Our target was a putative pterin-4-alpha-carbinolamine dehydratase from Microlunatus. The site combined helical surface with neighboring loops and the protein's N-terminal tail, and the binder was an antibody Fv.

The target sequence: MPRLLTSEDVAVQLRDLPGWAYADDRLVREVQLATFAAALDLVVAVGGEAEEMNHHPDVDLRYDRVRFALWTHVAGGVTQYDVELAHRISALLP

The starting antibody: VH: EVQLVQSGAEVKKPGASVKVSCKASGYTFTDYQIHWVRQAPGQGLEWIGGIRLKSGVTKYRQKFQGRVTMTADTSTSTVYMELSSLRSEDTAVYYCARTGIDDDDEPSPYYFEVWGQGTLVTVSS VL: DVQVTQSPSSLSASVGDRVTITCRSSQSNSYLADYIEPSWYLHKPGKAPQLLIYETDERASGVPDRFSGSGSGTDFTLTISSLQPEDFATYYCMQGFLMPLTFGQGTKVEIK

Backbone model:
């Protein structure tokens, strides 16, 4: 069973996740890309990482903006799997 | 009783293929993954690959990519591992093993709760 | 890939001894090196491996309480508090966080 992180644990992890925030028991990141095509390409690339991990983000794609919200449903909040996915998404950002 | 029962020992020549079966019972087959692990004589445990039974998606260790195929028959609750182009270094005991519950939305560390009895595959001239 | 390395490769012990086996993960491309939660297996010749510990410190069903797991970061430990005759076997740690799944090389526990 994935271990739920406390707010203090998340704060420590966020030190190495610039641009990410902790809100509503989720790690959230919003990015704006140059074009719709670039935003869609980002979503596809993130999808590849999510499939590799068997852990999937909530994704909101609106034209050139993408919002990622990460949480582990069974744990009811943020786990280390969300932290790892956040790092993988960050590595894919332009 | 949760149980994995494997097919019997095989003797093969180099270049042949082997197909080992793993029949599951005592649980909901599609709720889990089945993985294959081998142990060559005098060696440790080596992960070969696994199959998610809900989707049929497979993952293989790179050294076996192109030589291994894992399939399942849900009507008989049986998983198969086929290893082709056999070499003498493929001589090993092959185990199937079941993970913890496989949830589409729940990531968890892989660990092997239940193991088959093992199948000796001998590759010799 | 995340690799795990066990220490020692073998040891000799007597019934009643406290035995400690360590497992260290090598960091590669994972930011989660500090949160790898290994599992531990007992293996005797001619038998299937047996799960002892999962998720670092959770004892599998039916496993005696003399077996315990601990650790964090890259360093993890299996402890047998009082070795019994049936505990002479080879022990493996495995990282199961990311594929490919990787086992340690094994630790053979032999009777002194």
């Amino acid at each position: 069973m994935p271990r739920l992180l406390t707010s203090e644990d998340v704060a420590v992890q966020l030190r190495d996740l610039p641009g990410w925030a902790y809100a509503d028991d989720r790690l959230v990141r919003e990015v704006q890309l140059a074009t719709f095509a670039a935003a869609l390409d980002l979503v596809v690339a993130v999808g590849g990482e999510a499939e590799e991990m068997n852990h999937h983000p909530d994704v909101d794609l609106r034209y050139d903006r993408v919002r990622f919200a990460l949480w582990t449903h069974v744990a009811g909040g943020v786990t280390q799997y969300d932290v790892e996915l956040a790092h993988r998404i960050s590595a894919l950002l332009p | 009783e949760v149980q994995l029962v494997q097919s019997g020992a095989e003797v093969k020549k180099p270049g042949a293929s082997v197909k080992v079966s793993c029949k599951a019972s005592g649980y909901t087959f599609t709720d889990y993954q089945i993985h294959w692990v081998r142990q060559a004589p005098g060696q440790g445990l080596e992960w070969i690959g696994g199959i998610r039974l809900k989707s049929g998606v497979t993952k293989y260790r790179q050294k076996f990519q192109g030589r291994v195929t894992m399939t399942a028959d849900t009507s008989t609750s049986t998983v198969y591992m086929e290893l082709s182009s056999l070499r003498s270094e493929d001589t090993a005991v092959y185990y199937c093993a079941r993970t913890g519950i496989d949830d589409d939305d729940e990531p968890s560390p892989y660990y092997f709760e239940v193991w088959g009895q093992g199948t000796l595959v001998t590759v010799s001239s | 890939d995340v690799q795990v390395t066990q220490s020692p490769s073998s040891l000799s012990a007597s019934v009643g001894d406290r035995v400690t086996i360590t497992c260290r993960s090598s960091q590669s491309n994972s930011y989660l090196a500090d949160y790898i939660e290994p599992s531990w297996y007992l293996h005797k010749p001619g038998k299937a491996p047996q799960l002892l510990i999962y998720e670092t410190d959770e004892r599998a069903s039916g496993v005696p309480d003399r077996f315990s797991g601990s650790g964090s970061g890259t360093d993890f430990t299996l402890t047998i508090s009082s070795l019994q005759p049936e505990d002479f076997a080879t022990y493996y740690c495995m990282q199961g966080f990311l594929m490919p799944l990787t086992f340690g090389q094994g630790t053979k526990v032999e009777i002194k």

Every structure and binding outcome here was predicted by computer, and none was measured. Numbering runs sequentially along each chain, and I'll always label antibody residues as heavy or light.

At the start, heavy Pro107, heavy Pro109 and light Phe97 gathered around target Tyr81. Heavy Arg52 and heavy Lys59 reached target Asn54 and Glu52, respectively, while the first light-chain binding loop, CDR-L1, lay along the helix containing target Gln80 and Glu84.

## Mutant 1

We began with aspartate in place of heavy Pro109, in CDR-H3, and aspartate in place of light Ser30, in CDR-L1. The proline had rested on target Tyr81, and the serine had grazed target Glu84. The pair was predicted to destabilize the complex. No reliable pose emerged, though lost ring packing or repulsion from the glutamate could have been responsible.

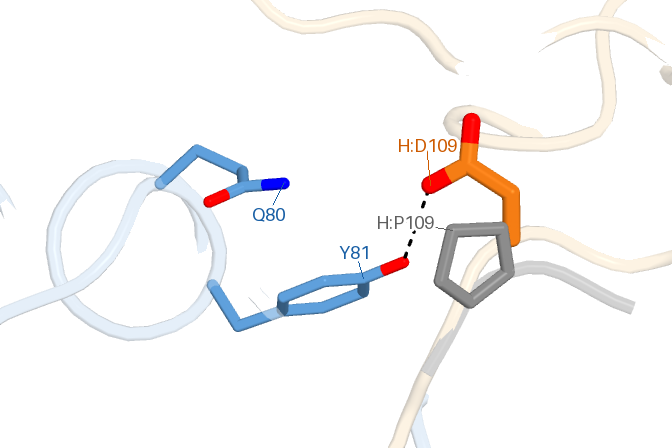
Aspartate in place of heavy Pro109 near target Gln80 and Tyr81, with the old side chain gray, the new one orange and target residues blue. Only one of the repeated predictions is pictured each time, with dashes for its possible hydrogen bonds; the description keeps to bonds found in a majority of the models.

## Mutant 2

Next came proline in place of light Ser30, near target Glu84, and glycine in place of light Phe97, the CDR-L3 residue against target Tyr81. This was predicted to be harmful. The pose was uncertain, but glycine may have left a hollow where two aromatic rings had met.

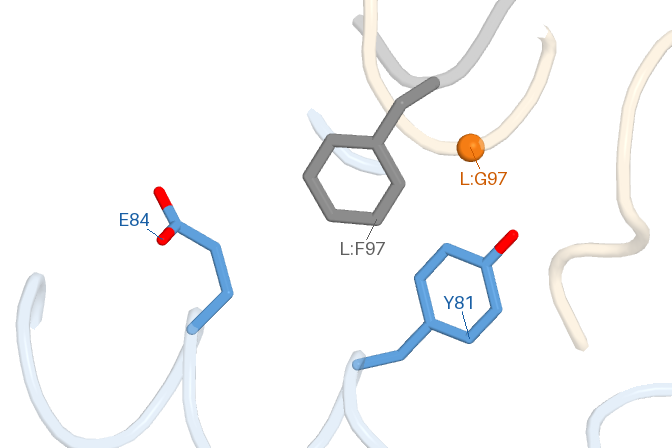
Glycine in place of light Phe97, with target Tyr81 and Glu84.

## Mutant 3

Asparagine in place of heavy Lys59, in CDR-H2, accompanied phenylalanine in place of heavy Pro107, in CDR-H3. The lysine had formed a salt bridge with target Glu52, and the proline had nestled against target His55, Thr72 and Tyr81. The prediction was a less stable complex. Without a dependable pose, lost charge pairing and crowding both remained plausible causes.

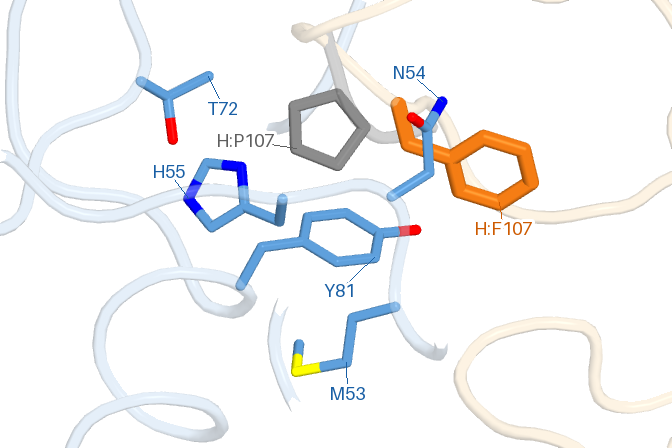
Phenylalanine in place of heavy Pro107, with target His55, Thr72 and Tyr81.

## Mutant 4

Here we had isoleucine in place of heavy Pro109 and arginine in place of light Phe97. Both original residues had leaned on target Tyr81. The edits were predicted to be harmful, and the antibody could not be placed with confidence. Perhaps a branched side chain and a charged one suited the tyrosine less well than two rings had.

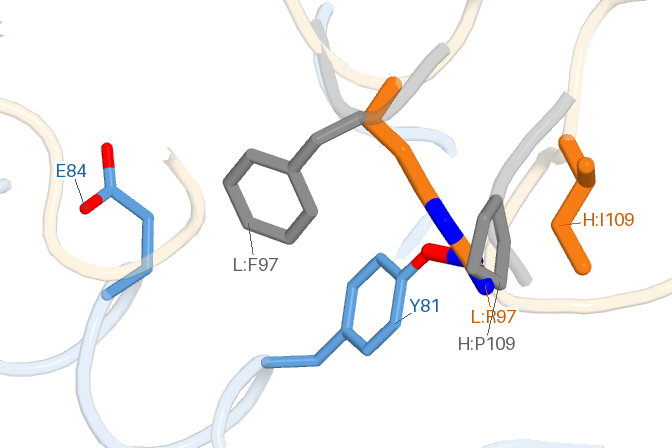
Arginine in place of light Phe97 and isoleucine in place of heavy Pro109, with target Tyr81 and Glu84.

## Mutant 5

CDR-H2 received phenylalanine in place of heavy Arg52 and glycine in place of heavy Lys59. The old residues had supplied a hydrogen bond to target Asn54 and the salt bridge to target Glu52. Destabilization was predicted. No clear pose resulted, but neither replacement had a side chain capable of those polar interactions.

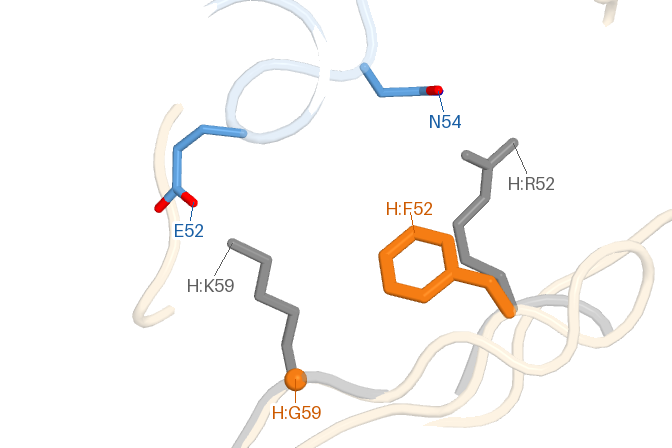
Phenylalanine in place of heavy Arg52 and glycine in place of heavy Lys59, overlaid on the earlier pose with target Glu52 and Asn54.

## Mutant 6

This mutant carried glutamine in place of heavy Asp104, which had brushed target Asn54 and His56, and tryptophan in place of heavy Pro107, which had met target His55, Thr72 and Tyr81. It was predicted to be harmful, so the starting antibody remained the best design so far. The geometry was unresolved, although tryptophan may have been too bulky for the proline's niche.

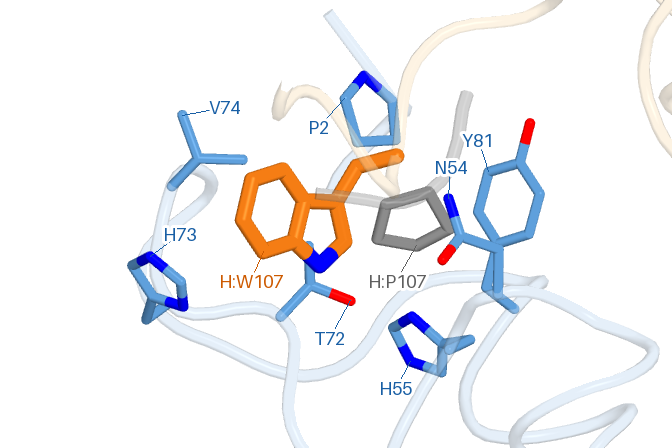
Tryptophan in place of heavy Pro107, with target His55, Thr72, Val74 and Tyr81.

## Mutant 7

Aspartate in place of heavy Glu106 was paired with lysine in place of light Asn29. The CDR-H3 glutamate had lain against target Val74, while the CDR-L1 asparagine had no lasting contact. The edits were predicted to stabilize the complex, and this became the best design so far.

The shorter acid fitted against target Thr72, His73 and Val74, hydrogen-bonding to the backbone of the latter two. The lysine formed a salt bridge with target Glu84. Elsewhere, light Tyr31 gained a hydrogen bond to that glutamate and light Glu37 paired with target Arg3, although heavy Pro107 lost contact with target Thr72. Better polar matching probably helped, but either edit could have supplied the benefit.

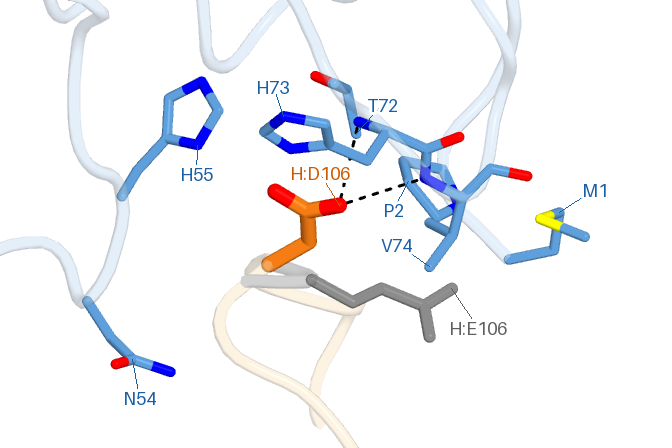
Aspartate in place of heavy Glu106, with target Thr72, His73 and Val74.

## Mutant 8

On that background came tryptophan in place of light Tyr31 and arginine in place of light Glu37. In CDR-L1, the tyrosine had touched target Glu84 and His87, and the glutamate had paired with target Arg3. The combination was predicted to destabilize the complex. Tryptophan kept a hydrogen bond to target Glu84 and packing against target His87. The arginine, however, put a positive charge beside target Arg3, making repulsion the likelier explanation.

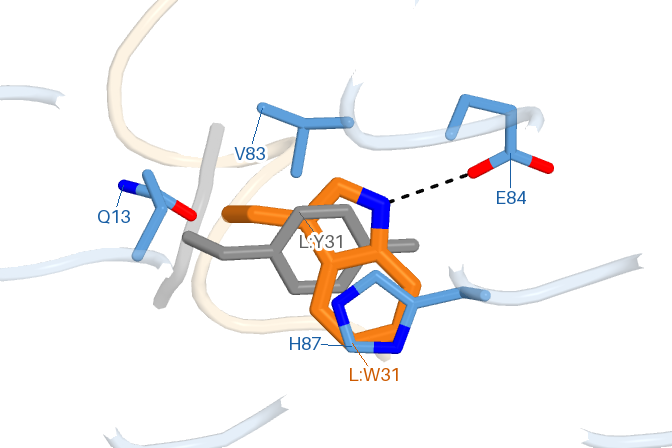
Tryptophan in place of light Tyr31, with target Val83, Glu84 and His87.

## Mutant 9

We then saw leucine in place of heavy Pro107 and valine in place of light Gly96, in CDR-L3. The proline had sat against target His55 and Tyr81, and the glycine had skimmed the same tyrosine. These edits were predicted to be very harmful, and no trustworthy pose emerged. Proline and glycine both have unusual backbone preferences, so either loop might have lost its shape.

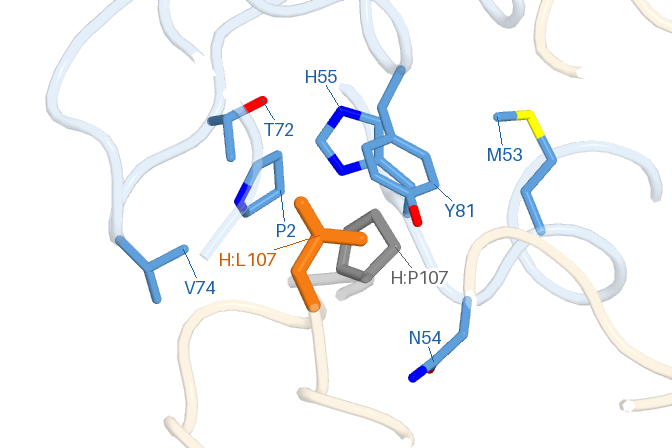
Leucine in place of heavy Pro107, with target His55, Thr72 and Tyr81.

## Mutant 10

Histidine in place of heavy Pro107, the neighbor of target His55 and Tyr81, came with valine in place of light Thr56, a CDR-L2 residue without steady contact. The complex was predicted to lose stability. Yet histidine kept both packing partners and added hydrogen bonds through its backbone to target Asn54 and His55, while valine stayed unengaged. The contacts did not explain this result.

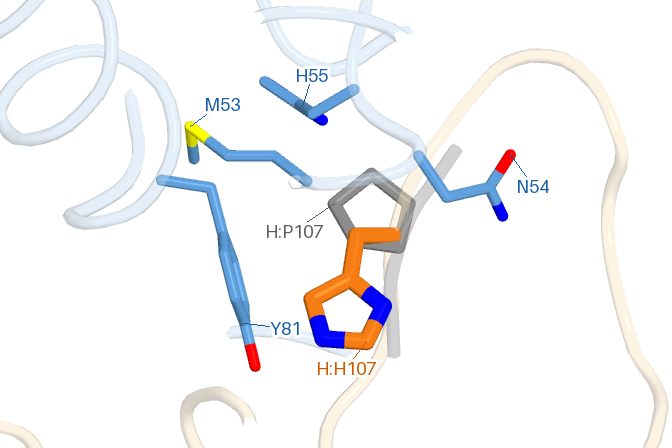
Histidine in place of heavy Pro107, with target Asn54, His55 and Tyr81.

## Mutant 11

CDR-L1 took threonine in place of light Tyr35 and glutamine in place of light Ile36. The tyrosine had covered target Arg3, Leu5 and Gln80, whereas the isoleucine had no regular partner. The edits were predicted to be harmless but offered no gain, and were not kept. Threonine reached only target Gln80, and glutamine made no steady contact. Gains elsewhere, including heavy Pro109 against target Tyr81 and light Leu98 against target Met53, may have compensated.

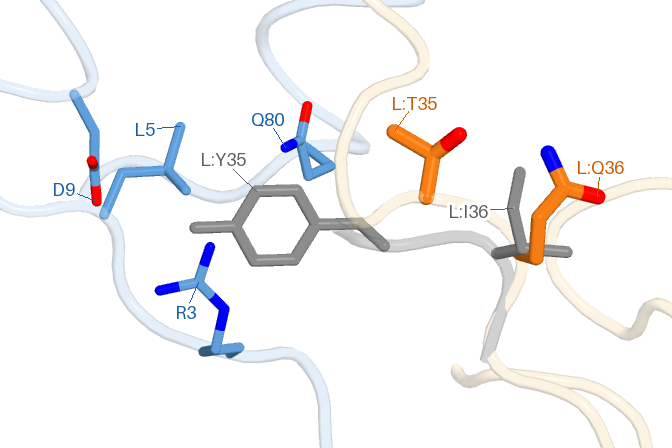
Threonine in place of light Tyr35 and glutamine in place of light Ile36, with target Arg3, Leu5 and Gln80.

## Mutant 12

Isoleucine in place of light Leu32 joined asparagine in place of light Asp57. By now the leucine only grazed target Gln80 and Glu84, and the CDR-L2 aspartate had no persistent contact. Predicted stability was essentially unchanged, so neither edit went forward. Both replacements stayed similarly peripheral, which probably explained the tolerance.

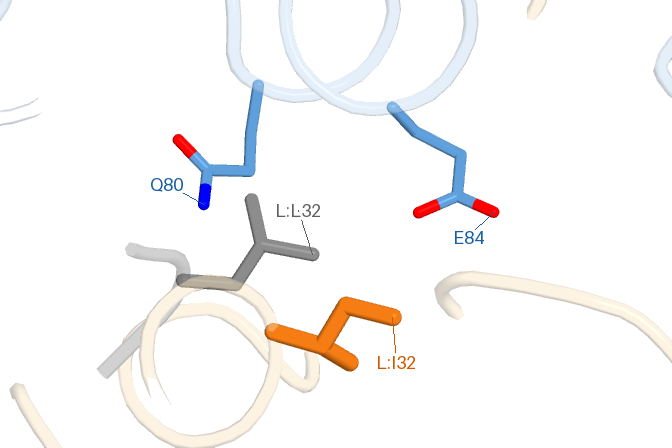
Isoleucine in place of light Leu32, with target Gln80 and Glu84.

## Mutant 13

The next edits were arginine in place of light Ser30, then just touching target Asp16, and asparagine in place of light Thr56, which lacked a steady partner. They were predicted to be harmless, without displacing the best design so far. Arginine formed a salt bridge with target Glu84 and lay against target His87, but approached the positive target Arg88. That repulsion and several lost contacts, including the bridge from light Glu37 to target Arg3, may have cancelled the gains.

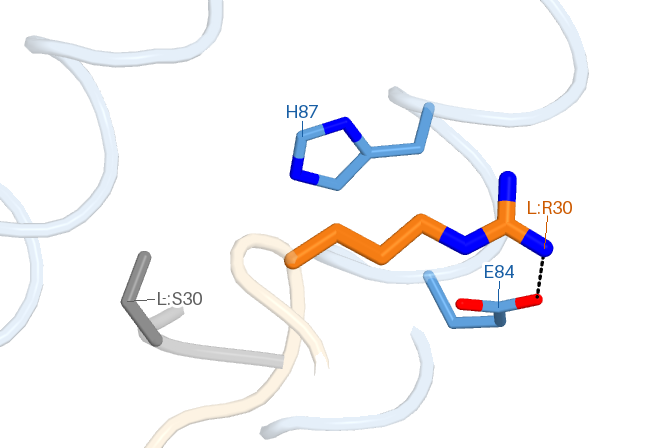
Arginine in place of light Ser30 near target Glu84 and His87, with the old binder overlaid on the new pose.

## Mutant 14

Phenylalanine in place of light Tyr35 was combined with leucine in place of light Phe97. The tyrosine had contacted target Arg3, Leu5 and Gln80, and the original phenylalanine had met target Gln80 and Tyr81. Severe destabilization was predicted, with no reliable pose. Since threonine had been tolerated at light position 35, suspicion fell on losing the ring at light position 97, though that edit was never isolated.

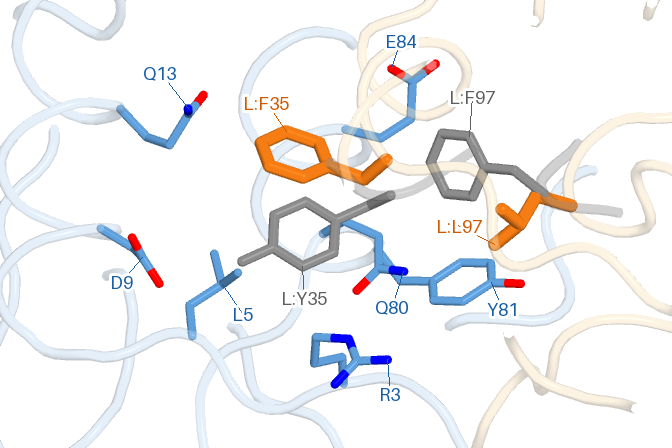
Phenylalanine in place of light Tyr35 and leucine in place of light Phe97, with target Arg3, Leu5, Gln80 and Tyr81.

## Mutant 15

This time we had glutamine in place of light Tyr35, over target Arg3, Leu5 and Gln80, and valine in place of light Leu98, which had reached from CDR-L3 to target Glu84. The pair was predicted to be harmful. Glutamine retained only target Gln80, and valine made no lasting contact. The tolerated threonine had given up the same contacts as glutamine, so valine's shorter reach may have mattered more.

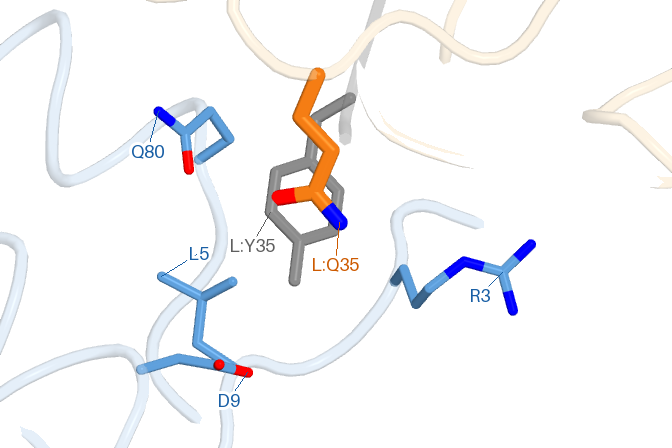
Glutamine in place of light Tyr35, with target Arg3, Leu5 and Gln80.

## Mutant 16

CDR-H3 received glycine in place of both heavy Asp105 and heavy Ser108. The aspartate had brushed target Asn54, His55 and His56, and the serine had skimmed target Pro2 and Tyr81. This was predicted to be helpful, and both edits entered the best design so far.

The glycines themselves made only faint contact. Heavy Pro107 regained target Thr72, while heavy Arg52 settled against target Asn54 and formed a salt bridge with target Glu51. Heavy Asp106, meanwhile, let go of target Thr72 and His73. Extra backbone freedom may have allowed the loop to seat better overall.

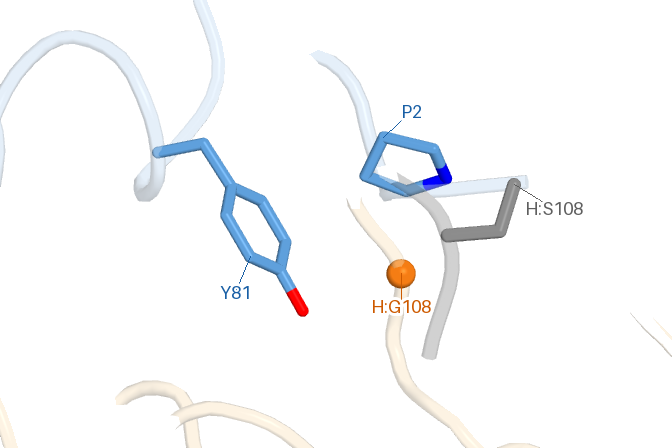
Glycine in place of heavy Ser108, with target Pro2 and Tyr81.

## Mutant 17

Threonine in place of heavy Arg52 arrived with aspartate in place of light Leu98. The arginine had engaged target Glu51 and Asn54, and the leucine had rested on target Glu84. The edits were predicted to destabilize the complex greatly. Aspartate found a salt bridge with target Arg88, but threonine had no steady partner, and light Tyr31 lost contacts with target Gln80, Val83 and Glu84. One new charge pair apparently could not repay those losses.

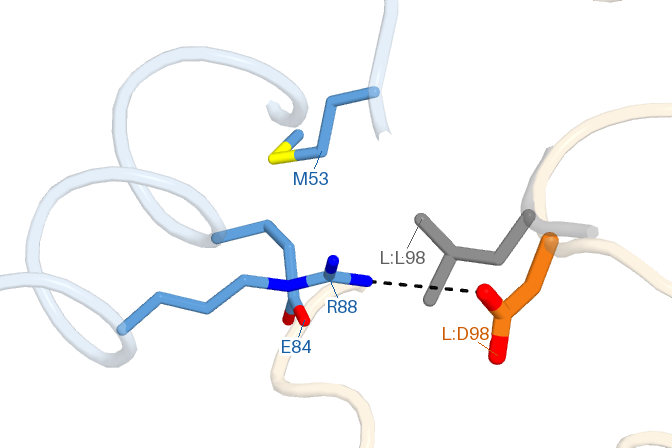
Aspartate in place of light Leu98, with target Met53, Glu84 and Arg88.

## Mutant 18

In CDR-L1, proline in place of light Asp34 accompanied aspartate in place of light Glu37. Both original acids were only lightly touching target Arg3 at this stage. The mutant was predicted to stabilize the complex and became the best design so far.

The new aspartate lay against target Arg3 and formed a salt bridge with it. The backbone of light Glu55 also hydrogen-bonded to that arginine, although heavy Arg52 lost its bridge to target Glu51. Proline had no steady contact but might have stiffened the loop. A closer fit around target Arg3 was a likely reason, with neither edit tested alone.

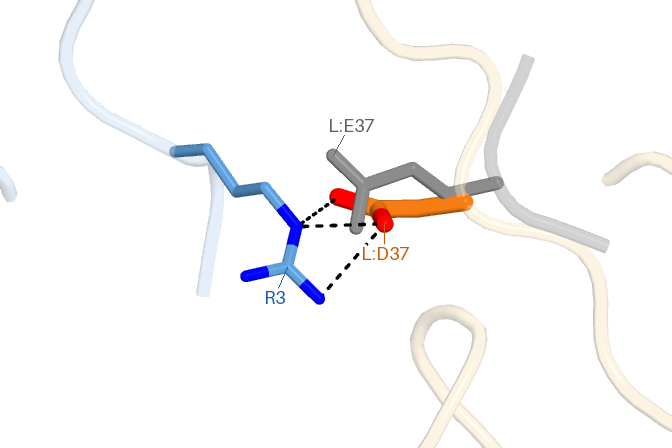
Aspartate in place of light Glu37, with target Arg3.

## The design and its lessons

The overall best was mutant 18: VH: EVQLVQSGAEVKKPGASVKVSCKASGYTFTDYQIHWVRQAPGQGLEWIGGIRLKSGVTKYRQKFQGRVTMTADTSTSTVYMELSSLRSEDTAVYYCARTGIDDDGDPGPYYFEVWGQGTLVTVSS VL: DVQVTQSPSSLSASVGDRVTITCRSSQSKSYLAPYIDPSWYLHKPGKAPQLLIYETDERASGVPDRFSGSGSGTDFTLTISSLQPEDFATYYCMQGFLMPLTFGQGTKVEIK

It carried glycine in place of heavy Asp105 and heavy Ser108, aspartate in place of heavy Glu106 and light Glu37, lysine in place of light Asn29, and proline in place of light Asp34. Its predicted binding was far better than the starting antibody's, with moderate confidence in the modelled interface.

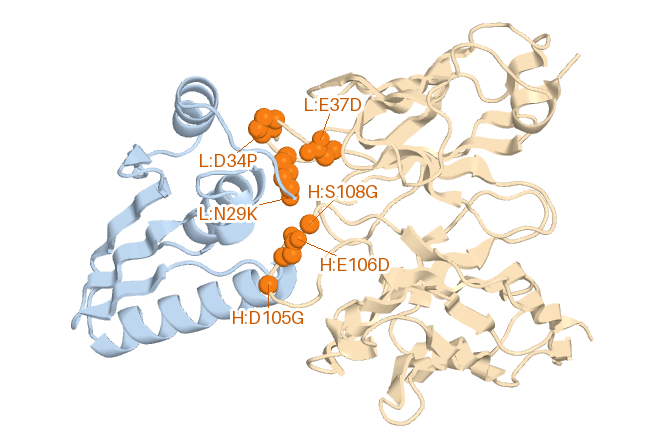
The final complex, with the target pale blue, the binder pale orange and side chains that differ from the start as orange spheres.

So what did this target want? Edits always came in pairs, so the lessons for single positions are inferences. Around target Tyr81, the predictions favored a compact proline at heavy position 107 and an aromatic ring at light position 97, with flexible glycines nearby in CDR-H3. They also favored complementary charges: lysine at light position 29 for target Glu84, and acids at light positions 37 and 57 for target Arg3.

Long hydrogen-bond donors at heavy positions 52 and 59 served target Asn54, Glu51 and Glu52. Along the helix bearing target Glu84, light Tyr31 supplied a hydrogen-bonding ring and light Leu98 supplied nonpolar packing. The predictions argued against shortening those heavy-chain donors or that leucine, enlarging heavy Pro107, removing the ring of light Phe97, or putting a positive charge beside target Arg3.